Q: The target is a YozE SAM-like domain-containing protein from Fusobacterium, with this sequence: MKSFIEWLKTSQYLNSDSIKGDIARDILRDKTFPDTSEEERLVSYMNSKLKYGALAPLSEFKAIYKSYLAYINKDN

The starting binder, a nanobody numbered sequentially along its chain, is: QLQLVESGGGLVQAGGSMRLSCAASGSISNHLMGWHRQAPGKQRELVAAIINGGTYYDDSVKGRFTISRDNTKNTVYLQMNSLKVEDTAVYYCARLGFLPSAMHYWGQGTQVTVSS

A: Every structure and binding effect here is a model's prediction, with no measurement behind it.

Q: The first trial makes S27N+G97D in the binder. S27 only grazes the target's D17, and G97 its D26 and Y52. What happens?

A: The pair scores far below the start, which remains the reference, meaning the best design so far. The variant has no reliable pose. An aspartate near the target's D26 may be repelled, but the effects of the two swaps cannot be separated.

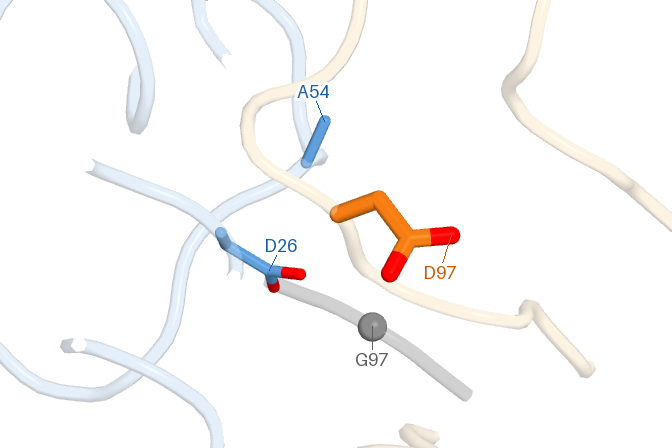
G97D is shown with the old residue in gray, the new one in orange, and target residues D26 and A54 in blue. Each close-up shows one of several predicted models, with close polar atoms joined by dashes; the text follows the consensus of the predictions, so the two can differ.

Q: What about L32F? This CDR1 leucine rests against the target's Y52.

A: Predicted affinity decreases. The phenylalanine still meets Y52, but the binder's L96 no longer does, and its N30 and F98 each lose a hydrogen bond. Although new contacts appear elsewhere, the larger ring probably disturbs the fit around Y52.

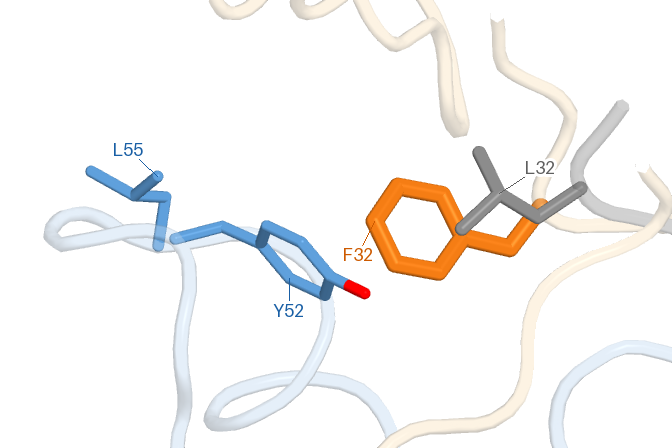
L32F is shown with target residues Y52 and L55.

Q: In CDR3, L96 also lies against the target's Y52, while S101 skims its D26, R29 and D30. How does L96D+S101R fare?

A: It comes out far behind in the prediction, and the binder cannot be placed with confidence. Putting a charge where leucine covers an aromatic ring is a plausible cause, though this trial alone cannot assign blame.

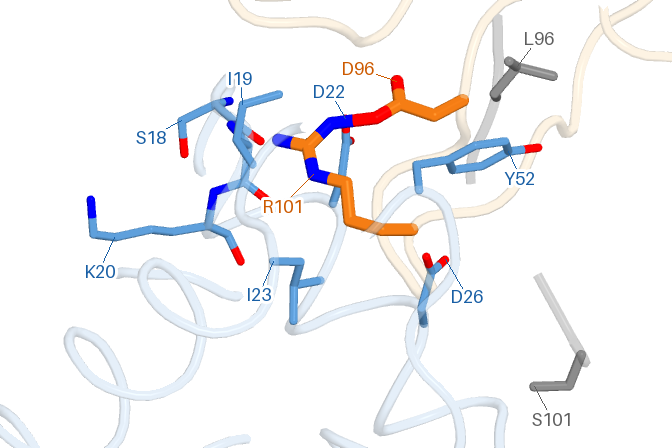
L96D+S101R is laid onto the earlier design's pose, with target residues including D22, D26 and Y52.

Q: Y56 in CDR2 touches the target's L55. What does Y56T do?

A: The swap is predicted to be helpful and joins the reference. Threonine keeps the contact with L55, so a large ring seems unnecessary here. The contacts do not explain why the smaller residue does better.

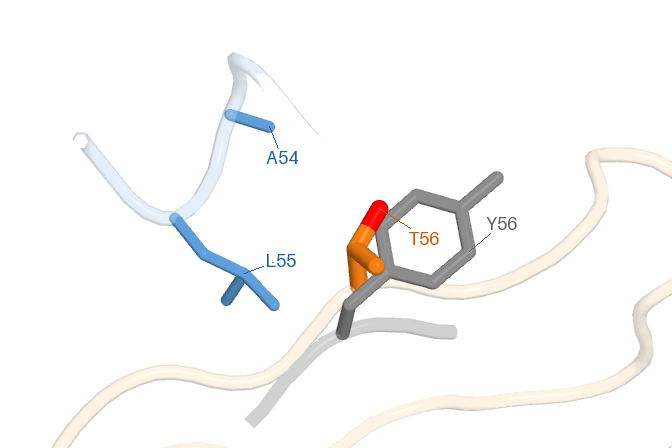
Y56T appears with target residues A54 and L55.

Q: And N30Y+S101R? N30 in CDR1 hydrogen-bonds to the target's backbone at D17 and I19, and the binder's S101 makes only glancing contact.

A: The predicted effect is negative. Y30 keeps the backbone-to-backbone bond with I19 but loses the bond to D17, while R101 merely brushes the target's D30 and T32. The lost bond may outweigh new contacts made by the binder's H31 and R95, but either swap could be responsible.

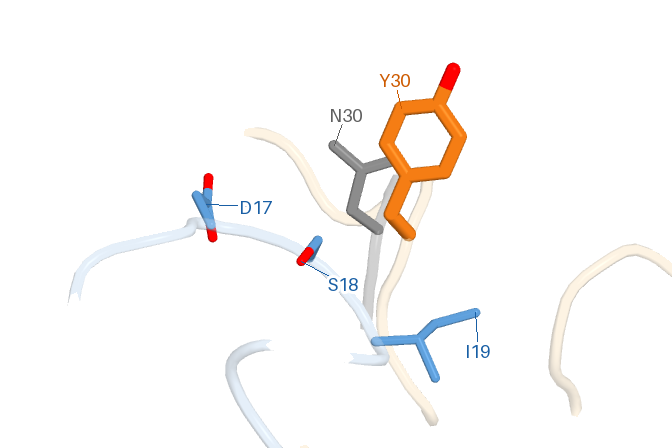
N30Y is shown with target residues D17, S18 and I19.

Q: F98 in CDR3 nestles among the target's I19, D22, I23 and P57, and its backbone bonds to D26 and K51. What comes of F98V?

A: It scores below the reference. Valine touches the target's I23 and L50 and keeps the bond to D26, but gives up I19, D22, P57 and the bond to K51. It is probably too short to fill this largely hydrophobic pocket.

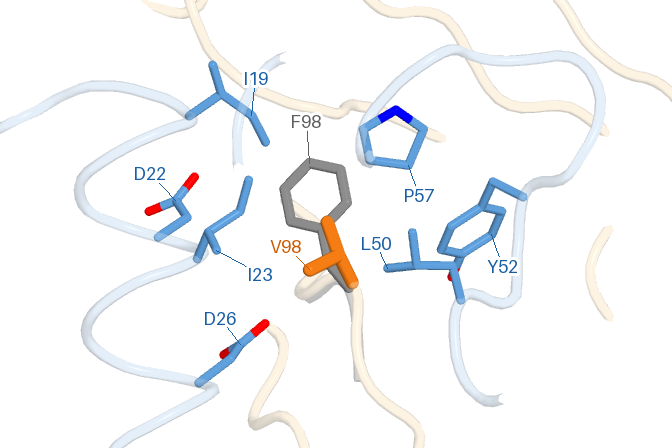
F98V is shown among target residues including I19, I23, L50 and P57.

Q: The binder's H104 hardly reaches the target's K51. What happens with H104D?

A: Predicted affinity increases, so the reference now carries Y56T+H104D. The aspartate forms a salt bridge with K51, and that pairing of opposite charges is the likely benefit. Nearby, the binder's S101 gains a hydrogen bond to the backbone of the target's D26, while the binder's A102 eases away from that residue.

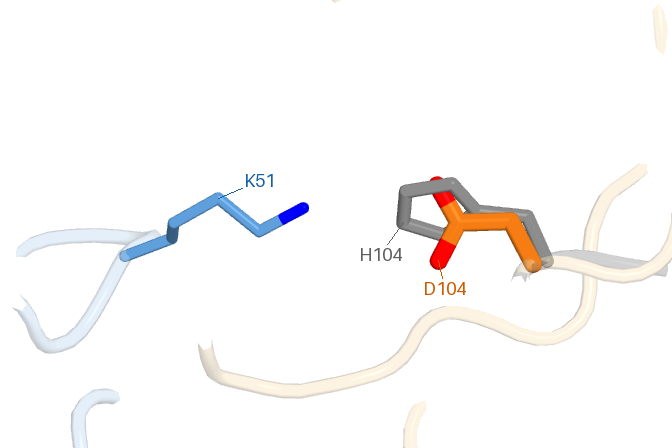
H104D is shown with the target's K51.

Q: How about F98D, at the binder phenylalanine that sits among the target's I19, D22, I23 and P57?

A: That is predicted to be very harmful, and no dependable pose emerges. Aspartate would bring a charge into greasy surroundings, close to the target's acidic D22 and D26, which probably costs more than lost packing alone.

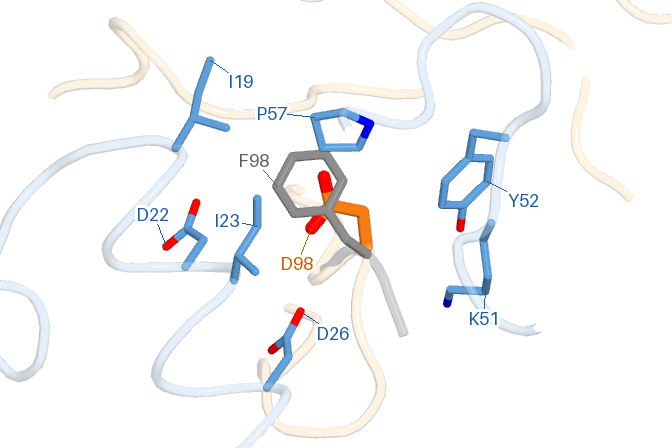
F98D is laid onto the earlier design's pose, with target residues including I19, D22, I23 and D26.

Q: The binder's S101 now bonds to the backbone of the target's D26 and leans on its D30. What does S101R do alone?

A: It is predicted to be harmless but no improvement, so the reference keeps serine. Arginine only grazes the target's R29, D30 and K31, suggesting a tolerant position at the rim. This points to L96D and N30Y as the likelier causes of the earlier paired losses, although the reference has changed since then.

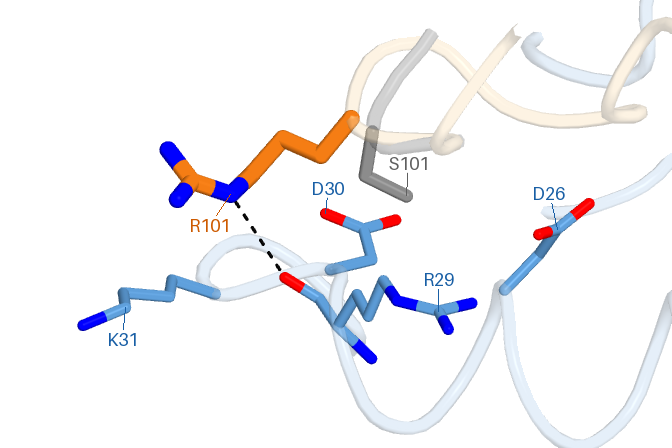
S101R appears with target residues D26, R29, D30 and K31.

Q: P100 in CDR3 sits against the target's K49. What is the effect of P100Y?

A: Predicted affinity decreases sharply. Tyrosine contacts the target's K49 and K51 and adds a backbone bond to K49, while the binder's S101 loses its hydrogen bond. These contacts do not account for so large a drop. Proline's rigid ring may be holding the loop in shape.

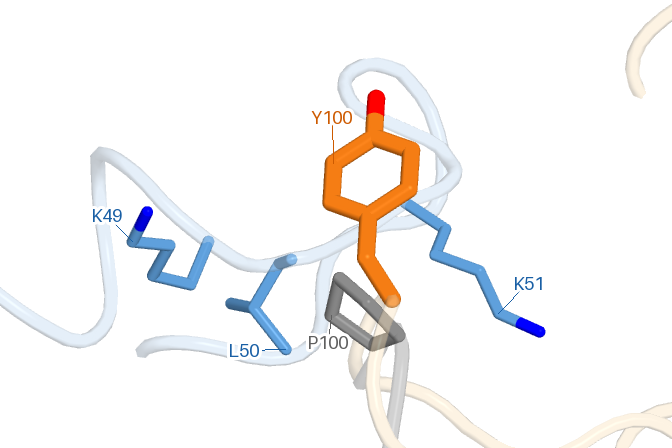
P100Y is shown with target residues K49, L50 and K51.

Q: The binder's L96 touches the target's Y52, and its L99 lies among the target's D26, I27, M46, K49 and L50. How does L96I+L99I do?

A: It scores far below the reference, with no trustworthy placement on the target. Isoleucine matches leucine in size and is similarly hydrophobic, but it branches closer to the backbone. Shape therefore seems to matter at one or both positions.

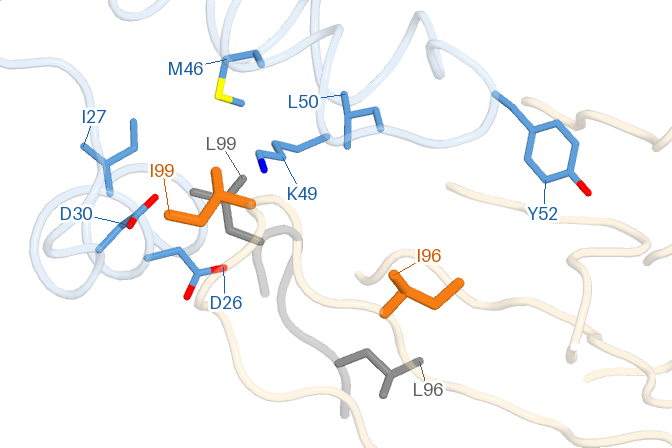
L96I+L99I is shown with target residues including I27, M46, L50 and Y52.

Q: What about A102R? This CDR3 alanine lightly touches the target's D26 and R29.

A: The predicted effect is strongly negative. Arginine only skims D26, forming no salt bridge, and the binder's S101 loses its bond to that residue. A long, positive side chain may crowd the loop or be repelled by the target's R29.

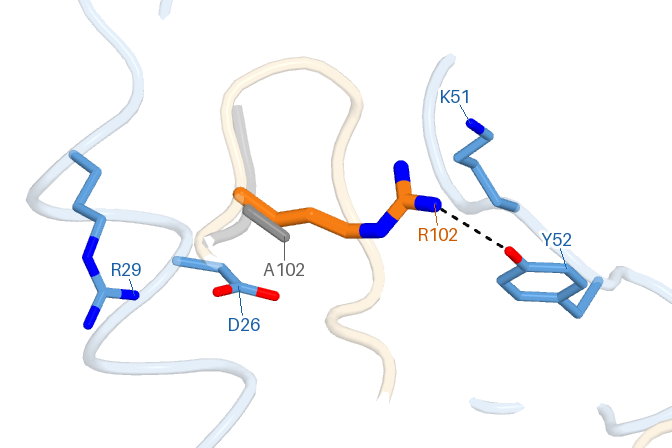
A102R appears with target residues D26, R29, K51 and Y52.

Q: And L96G, at the binder leucine resting on the target's Y52?

A: It comes out far behind in the prediction, without a pose firm enough to read contacts from. Glycine removes the side chain and loosens the backbone. The result fits both earlier trials at this position, suggesting that leucine is needed to cover Y52 or to support CDR3.

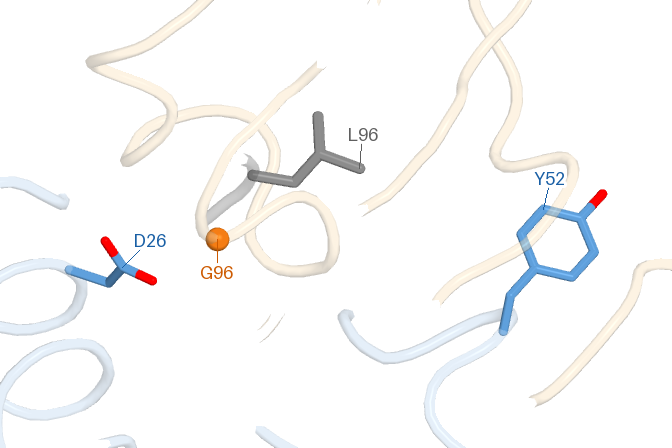
L96G is shown with target residues D26 and Y52.

Q: What does L99G do, where the binder's leucine meets the target's D26, I27, M46, K49 and L50?

A: It is predicted to be very harmful. Glycine makes only faint contact with the target's D26, K49 and K51, and the binder's N30 and S101 each lose a hydrogen bond. Leaving the hydrophobic patch at I27, M46 and L50 uncovered probably removes an anchor.

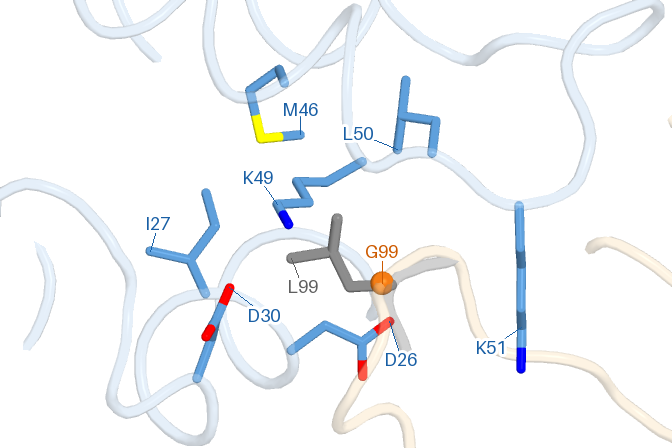
L99G is shown with target residues including I27, M46, K49 and L50.

Q: G53 in CDR2 has no consistent contact with the target, and A102 in CDR3 just brushes the target's D26 and R29. How does G53D+A102G fare?

A: The pair comes out ahead in the prediction, and both swaps enter the reference. D53 still has no regular partner, and G102 brushes the same residues, so the contacts leave the gain unexplained. A preference for a small residue at 102 would fit the arginine result, but neither swap can be credited alone.

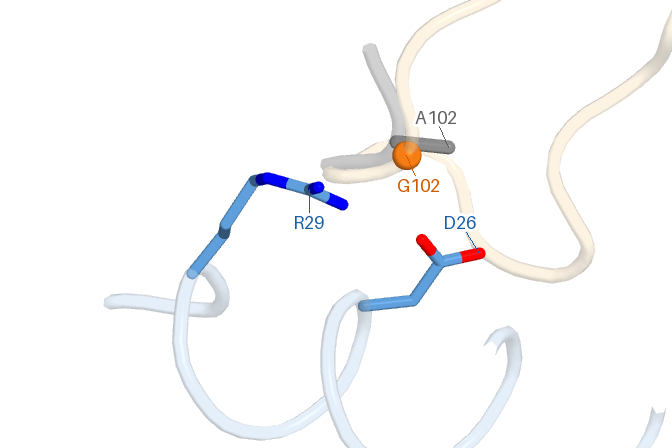
A102G appears with target residues D26 and R29.

Q: What happens with F98M, replacing the binder's ring against the target's I19, D22, I23 and P57?

A: Predicted affinity decreases. Methionine keeps D22, I23, P57 and the backbone bonds but loses I19. The binder's A49 and G97 pick up contacts with the target's Y52 and K51, respectively, without making up the difference. A flexible chain probably fills the pocket less well than a broad, flat ring.

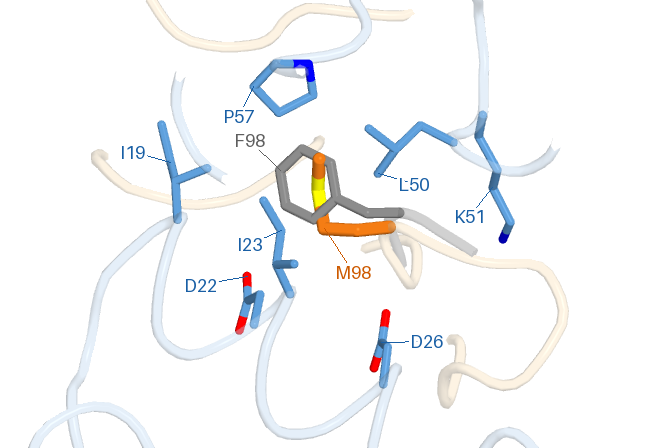
F98M is shown among target residues including I19, D22, I23 and P57.

Q: Which design is best overall?

A: The one carrying G53D+Y56T+A102G+H104D, which scores far above the start and has a confidently predicted interface. Its sequence is: QLQLVESGGGLVQAGGSMRLSCAASGSISNHLMGWHRQAPGKQRELVAAIINDGTTYDDSVKGRFTISRDNTKNTVYLQMNSLKVEDTAVYYCARLGFLPSGMDYWGQGTQVTVSS

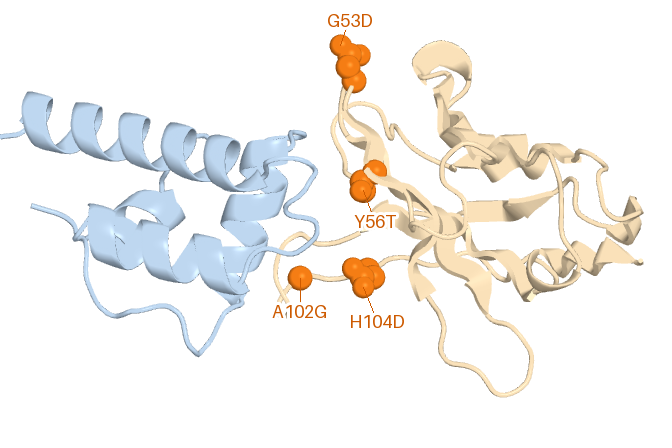
The whole final complex is shown with the target in pale blue, the binder in pale orange, and the side chains that differ from the start as orange spheres.

Q: What does this target want from a binder?

A: The predictions favor a precisely shaped, hydrophobic CDR3: leucine at 96 against the target's Y52, phenylalanine at 98 among its I19, I23 and P57, leucine at 99 on its I27, M46 and L50, and proline at 100 beside its K49.

Polar contacts surround that core in the modelled complex. Aspartate is favored at 104, opposite the target's K51. The binder's N30, H31 and R95 engage the target around D17 and D22, though no trial varies H31 or R95. Threonine is preferred to tyrosine at binder position 56, position 101 tolerates arginine, and D53 and G102 are favored as a pair.

The predictions argue against shrinking the core side chains or making them acidic, exchanging both core leucines for isoleucine, and putting bulkier residues at binder positions 32, 100 and 102, and probably at 30.